Researcher: How does a small protein grip a surface that mixes exposed backbone, aromatic rings and charged loops? That is the problem at this site on a bacterial polymerase nucleotidyl transferase domain-containing protein.

The target is: MGLPAFNADGDLPPGVYLVTLADALARFGRGSAQRQVVAGRLARIHGLAASTGRLARFVVFGSFVTAKPDPRDVDVVLLMDDGFDVTATADDVAAVFDHAEADARLGASVFWATRSGAFGGEQAMIEYWQTRRDGRLRGILEIVPEQS

The starting 68-residue minibinder is: EVYRVRLTLKEFEERFGPPTILEEEDGKPVLQVIKKGQSFLFFVLTPVVEGEEITILVAEDKLEQFLN

Here is the predicted structure of the unmutated complex.
Amino acid sequence: MGLPAFNADGDLPPGVYLVTLADALARFGRGSAQRQVVAGRLARIHGLAASTGRLARFVVFGSFVTAKPDPRDVDVVLLMDDGFDVTATADDVAAVFDHAEADARLGASVFWATRSGAFGGEQAMIEYWQTRRDGRLRGILEIVPEQS
Amino acid sequence: EVYRVRLTLKEFEERFGPPTILEEEDGKPVLQVIKKGQSFLFFVLTPVVEGEEITILVAEDKLEQFLN
């Protein structure tokens, strides 16, 4: 599955692009040493969240999925199945779900909700992350399993 | 259907508990409340300024939590 070229603002054209983790890393984890570091953080965050068995949706947004040469970190939003209980996770997994800890320990900006906890609804969640603060729309990624 | 609901942070806290105010890379605020190991996110359309109303998005099936 191919991703389109960046638009004039350096963003993916508006839309939610369904990609495997491998394809996301191949497209965005190159071009600089910094991008390789941030790609490693993305892979680690995805692996920890997936290890719970409760990961429903995994969305990547922000500067990592743009033309910016050296993004500082990776931005993700996670939807977990409603049976997920963060207090029942081991310390390394729990750090993914604590915004301050994920920033400090994992180099990632992580937002997460259980599915019923996306209070504006999952569709509105997608629009929120596609919308820049200035109102312009940008493309974002949703990481899907490799077997489709 | 999604509704725009106006309230202060004090009113928000009374209904949902104390939020953590998180900012994504562009500075757009998100409110997070953790209860019983689960996370609730509230998408804010306005700046979060003490003493001023904020506007959040609420799905129709969640409105009863504002009417209690």

Modeller: Backbone needs hydrogen-bond partners, rings need cover, and charges need water or an opposite charge. The structures and binding outcomes here all come from computed models of the complex, not from measurements.

Researcher: Each trial mutates the running best, initially the starting binder. What does Ser39 to Pro do, in the binder's fourth strand?

Modeller: It is predicted to bind far more weakly. Ser39 hydrogen-bonds to the backbone of target Trp112 and Thr114, while proline only rests against Trp112. Proline has neither a hydroxyl nor a backbone NH, which probably explains the loss. The neighbouring binder residues Gly37 and Gln38 lose hydrogen bonds too.

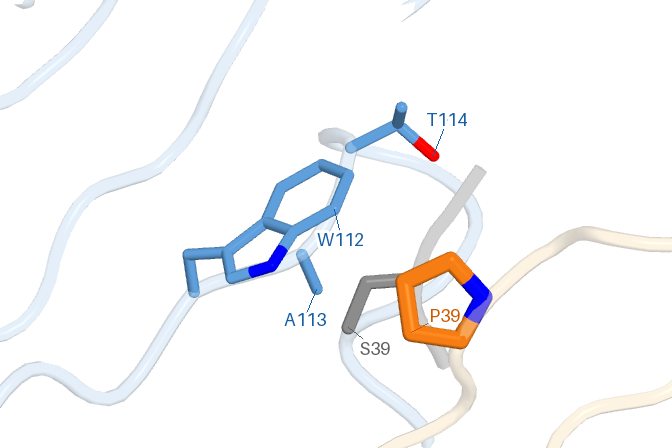
Ser39 to Pro, with the old side chain gray, the new one orange, and target Trp112, Ala113 and Thr114 blue. Throughout, dashed lines are the polar contacts of just the one model drawn; some don't hold up in repeat predictions, and the text doesn't count them.

Researcher: And Leu22 to Trp, in the second strand?

Modeller: That ranks lower. Either side chain lies against target His99 and Phe111, so the larger ring finds no new partner. Binder Lys28 also loses its hydrogen bonds to the target backbone, perhaps because the extra bulk displaces this edge of the binder.

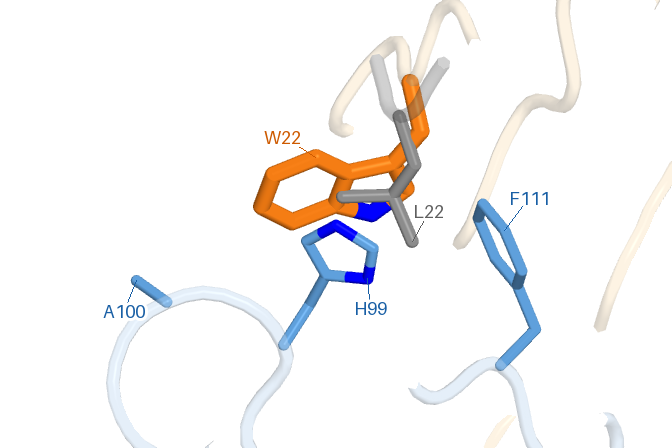
Leu22 to Trp beside target His99, Ala100 and Phe111.

Researcher: What about Glu24 to Asp, further along that strand?

Modeller: The design is expected to be a stronger binder and becomes the running best. Aspartate stays against target Phe111 and Trp129, but gives up glutamate's contact with Phe61 and its salt bridge to Arg138. A shorter side chain may fit better here, although these contacts don't explain the gain.

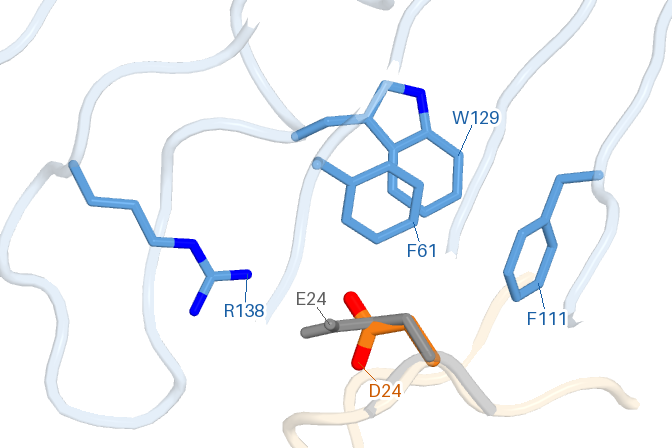
Glu24 to Asp among target Phe61, Phe111, Trp129 and Arg138.

Researcher: How does Gly37 to Asn fare, in the loop before the fourth strand?

Modeller: Weaker binding is predicted. Glycine makes a backbone hydrogen bond with target Val86, and asparagine trades it for a hydrogen bond to Asp85. Glycine's flexibility may let the loop meet the target backbone in a way that the new bond cannot replace.

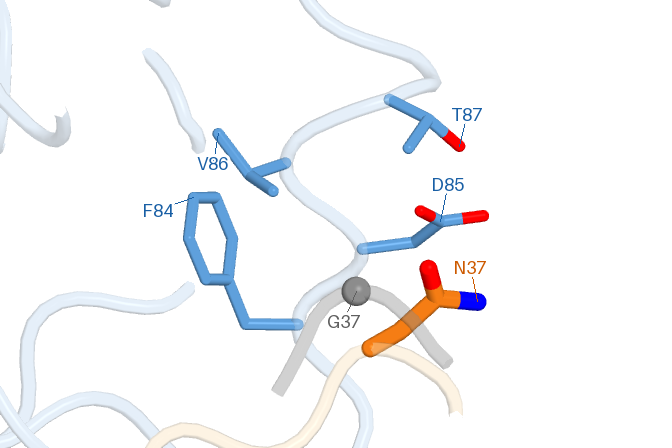
Gly37 to Asn near target Phe84, Asp85, Val86 and Thr87.

Researcher: What happens with Leu41 to Pro, in the middle of the fourth strand?

Modeller: It ranks far lower. Leucine nestles against target Trp112 and Ala113 while its backbone bonds with Gly117 and Phe119. Proline loses those bonds and only grazes the surface, so it probably removes both a hydrophobic anchor and the backbone pairing around it.

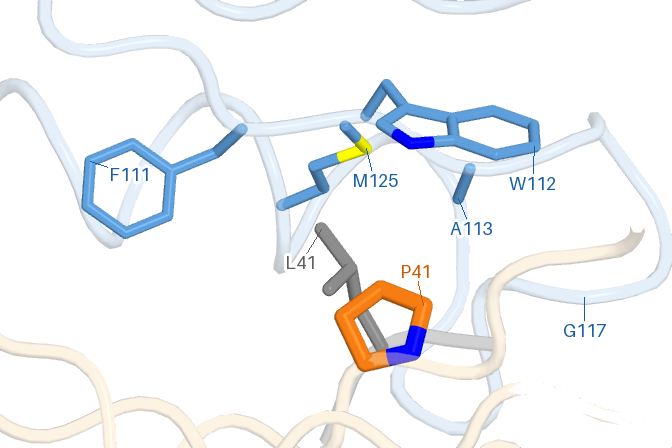
Leu41 to Pro with target Phe111, Trp112, Ala113, Gly117 and Met125.

Researcher: And Phe43 to Leu, on the same strand?

Modeller: This is predicted to bind more tightly, so it joins Asp24 in the running best. Leucine keeps phenylalanine's contacts with target Met125 and Tyr128 and exchanges Trp129 for Ala124. Binder Leu41 now reaches target Phe111 and Met125 as well, suggesting that the smaller side chain lets the strand settle against this helix.

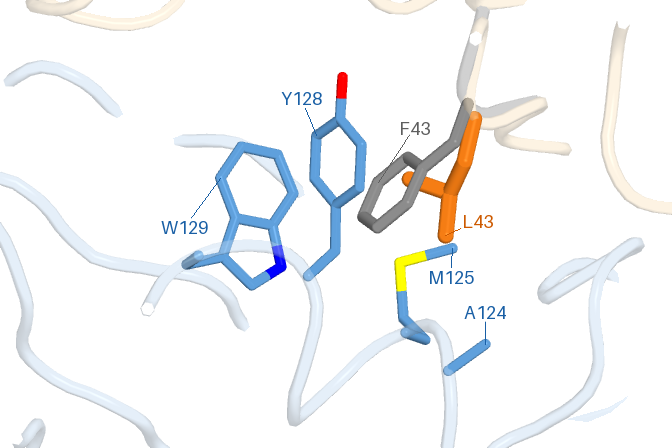
Phe43 to Leu against target Ala124, Met125, Tyr128 and Trp129.

Researcher: What does Asp24 to Glu do in this background?

Modeller: The reversal ranks lower. By now aspartate touches target Phe61, Phe111 and Trp129. Glutamate regains the Arg138 salt bridge, but leaves Trp129 and approaches the like charge of target Asp75, while binder Glu25 loses its bond to the backbone of target Ser63. The extra reach seems to cost more than the salt bridge returns.

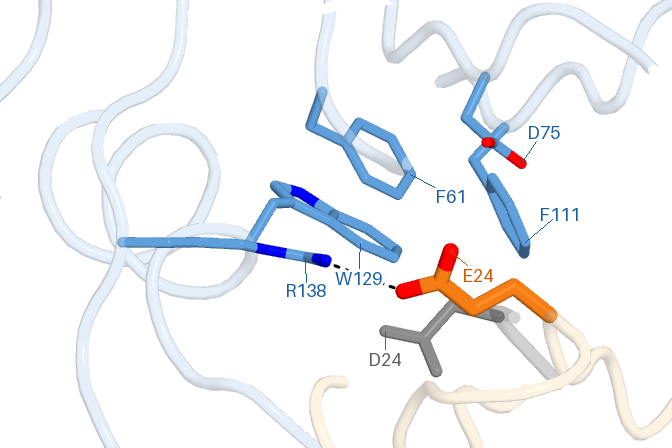
Asp24 to Glu with target Phe61, Asp75, Phe111, Trp129 and Arg138.

Researcher: Suppose Asp24 to Phe comes together with Lys28 to Ser, in the third strand?

Modeller: The pair is expected to make a weaker binder. Phe24 meets the same aromatic residues as aspartate and adds a backbone hydrogen bond to target Arg133. Ser28 hardly reaches target Tyr128, whereas lysine lies along it and bonds to the backbone of Thr131. Either mutation could be responsible.

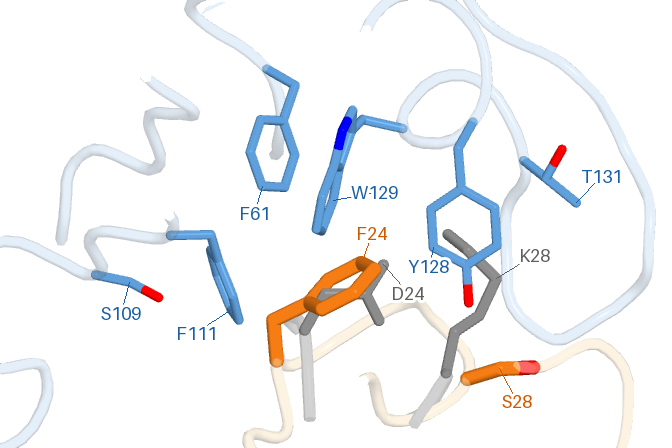
Asp24 to Phe and Lys28 to Ser, with target Phe61, Phe111, Tyr128, Trp129 and Thr131.

Researcher: What about Glu1 to Arg at the N-terminus, with Gln38 to Lys in the fourth strand?

Modeller: The ranking is about the same, and the running best stands. Position 1 has no lasting contact with the target either way. Lys38 keeps glutamine's contacts with target Thr114 and the Asp82 backbone, and adds a hydrogen bond to the Phe84 backbone, with no evident benefit.

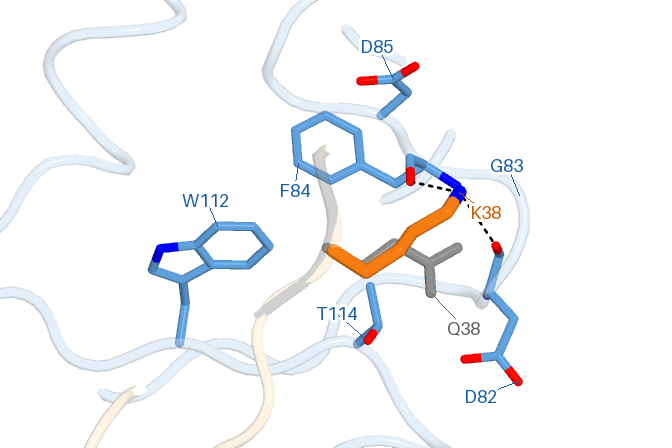
Gln38 to Lys near target Asp82, Phe84 and Thr114.

Researcher: And Phe40 to His, also in the fourth strand?

Modeller: Predicted binding is essentially unchanged. Each ring sits against target Gly117, which has no side chain to engage, so a strongly hydrophobic group may not be needed here.

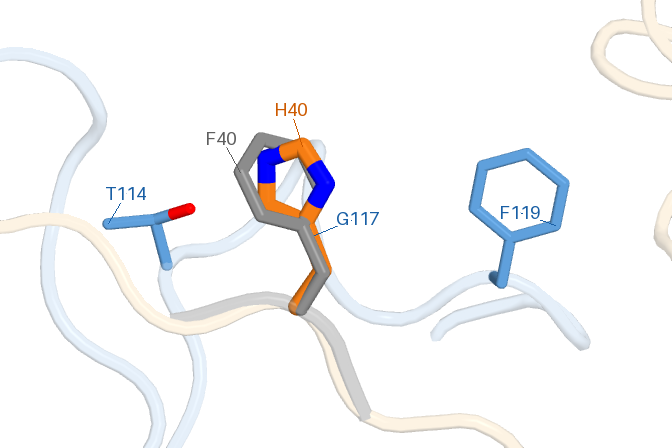
Phe40 to His with target Thr114, Gly117 and Phe119.

Researcher: How does Gln38 to Lys do alone?

Modeller: It ranks about level with the running best. Lysine again bonds to the backbone of target Asp82 and Phe84. Both glutamine and lysine can donate hydrogen bonds to backbone carbonyls, which may make them interchangeable.

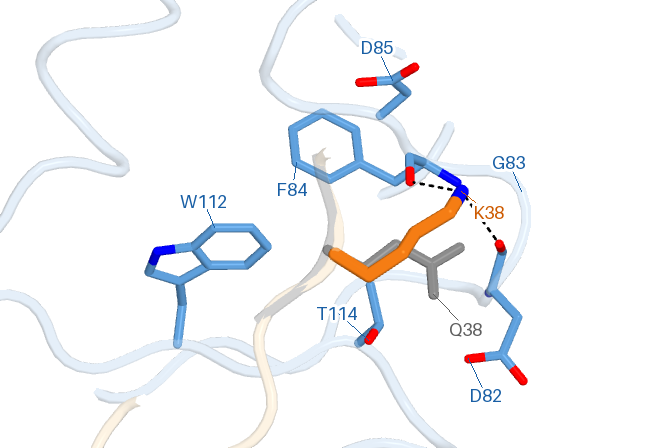
Gln38 to Lys beside target Asp82, Phe84 and Thr114.

Researcher: What follows from Phe40 to Ser together with Gln65 to His, in the second helix?

Modeller: Tighter binding is predicted, and both mutations are carried forward. Ser40 keeps the contact with target Gly117 and also touches Phe119. His65 lies against Phe119, as glutamine does. A smaller residue at 40 might make room for that ring, or histidine might cover it better, but neither mutation is tested alone.

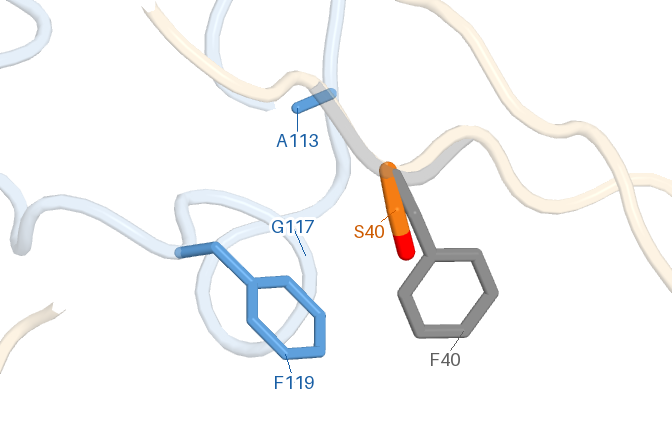
Phe40 to Ser near target Ala113, Gly117 and Phe119.

Researcher: And Gln38 to Lys on this new running best?

Modeller: It is expected to bind about as well. Gln38 now bonds to the backbone of target Phe84, and lysine adds Asp82 while staying against Thr114. Once more, an added hydrogen bond at this exposed-looking edge brings no predicted gain.

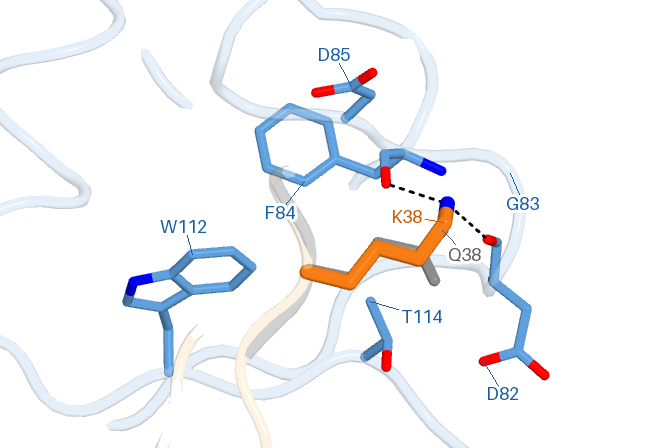
Gln38 to Lys with target Asp82, Phe84 and Thr114.

Researcher: What does Leu43 to Pro do?

Modeller: It is predicted to bind more weakly. Proline still touches target Met125 and Tyr128 but loses Ala124, and binder Glu25 and Asp26 lose salt bridges to target Arg138. Since leucine also outranks phenylalanine, this spot seems to suit a medium-sized hydrophobic residue that leaves the strand unconstrained.

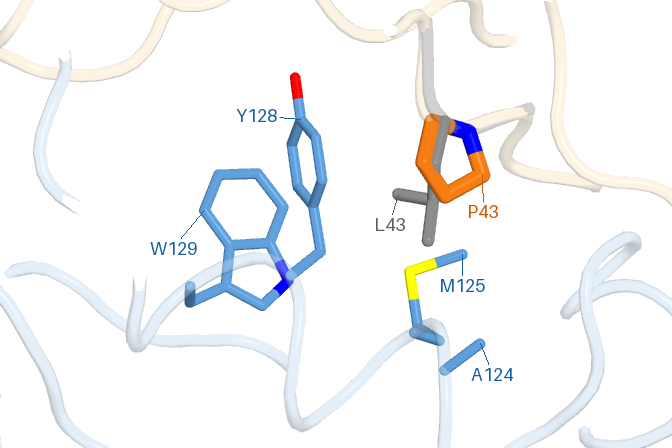
Leu43 to Pro against target Ala124, Met125, Tyr128 and Trp129.

Researcher: And Asp26 to Ser, in the loop between the second and third strands?

Modeller: The ranking barely moves. Serine gives up aspartate's salt bridge to target Arg138 and its contacts with Arg133, but stays beside Arg132 and bonds to the Thr131 backbone. Binder Glu25 picks up a backbone bond to target Arg133, so rearranged polar contacts may compensate.

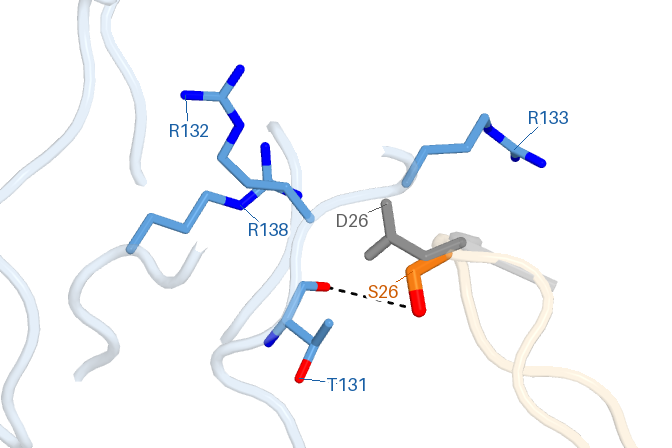
Asp26 to Ser with target Thr131, Arg132, Arg133 and Arg138.

Researcher: What about Leu41 to His?

Modeller: A far weaker binder is expected. Leucine here contacts target Phe111, Trp112, Ala113 and Met125. With histidine the binder shifts position, losing this residue's backbone bonds to target Gly117 and Phe119. His41 instead bonds with Trp112 and Thr114, the usual partners of binder Ser39. The strand appears to slip, plausibly because a polar ring suits leucine's hydrophobic pocket poorly.

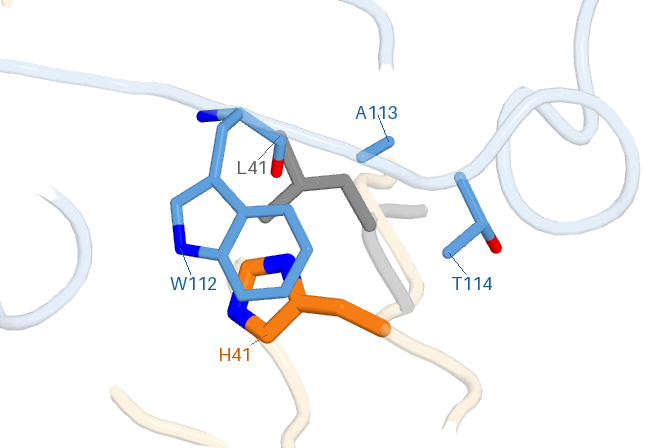
Leu41 to His, with the old binder laid onto the new pose, beside target Trp112, Ala113 and Thr114.

Researcher: How does Phe42 to Asp fare, next along the strand?

Modeller: That design ranks far lower. Aspartate still touches target Phe119, but replaces an aromatic partner with a charge that is costly to shield from water. It may also disturb the binder's own hydrophobic packing. Further off, binder Glu25 loses its salt bridge to target Arg138.

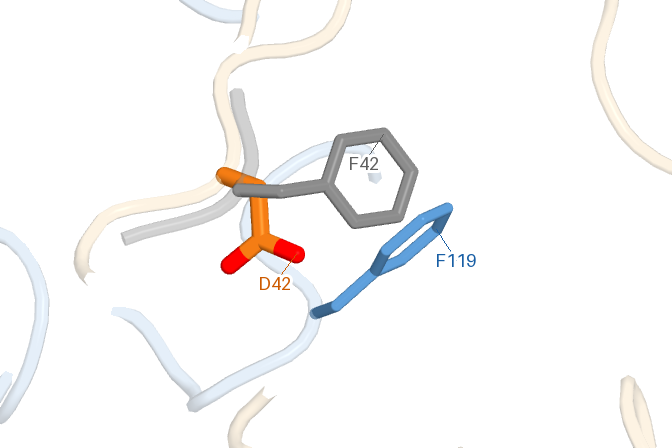
Phe42 to Asp beside target Phe119.

Researcher: And Phe16 to Met, in the first helix?

Modeller: No real change in binding is predicted, so Phe16 stays. Methionine touches target Phe119 just as phenylalanine does, suggesting that hydrophobic bulk is enough at this position.

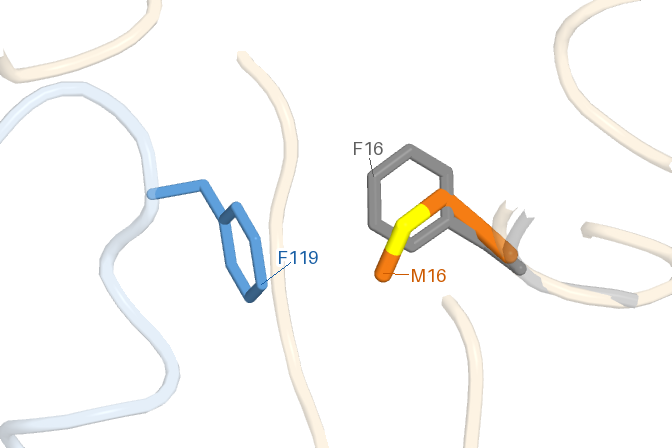
Phe16 to Met beside target Phe119.

Researcher: Which design is best overall?

Modeller: The one carrying Glu24 to Asp, Phe40 to Ser, Phe43 to Leu and Gln65 to His. It ranks far higher than the start, and its interface is modelled with confidence.

Its sequence is: EVYRVRLTLKEFEERFGPPTILEDEDGKPVLQVIKKGQSSLFLVLTPVVEGEEITILVAEDKLEHFLN

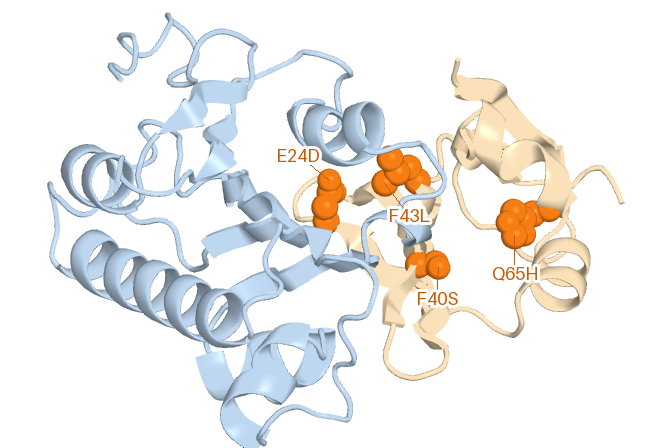
The final complex, with the target pale blue, the binder pale orange, and side chains that differ from the start as orange spheres.

Researcher: So what does this target want from a binder?

Modeller: The predictions favor an interface built around the binder's fourth strand. Gly37, Ser39 and Leu41 supply backbone hydrogen bonds to target Val86, Thr114, Gly117 and Phe119. Leucine at 41 anchors the strand in a hydrophobic pocket, and leucine at 43 suits the helix bearing target Met125 and Tyr128.

Target Phe119 is best served by an uncharged enclosure, with phenylalanine at binder position 42, phenylalanine or methionine at 16, and Ser40 and His65 as a pair. Near target Phe111, the models prefer leucine to tryptophan at 22 and aspartate to glutamate at 24. Positions 26 and 38 accept the alternative polar residues tried.

The predictions argue against proline at 39, 41 or 43, histidine at 41, aspartate at 42 and asparagine at 37. An added salt bridge or hydrogen bond at the rim does not reliably help, so backbone pairing and well-fitted hydrophobic side chains come first.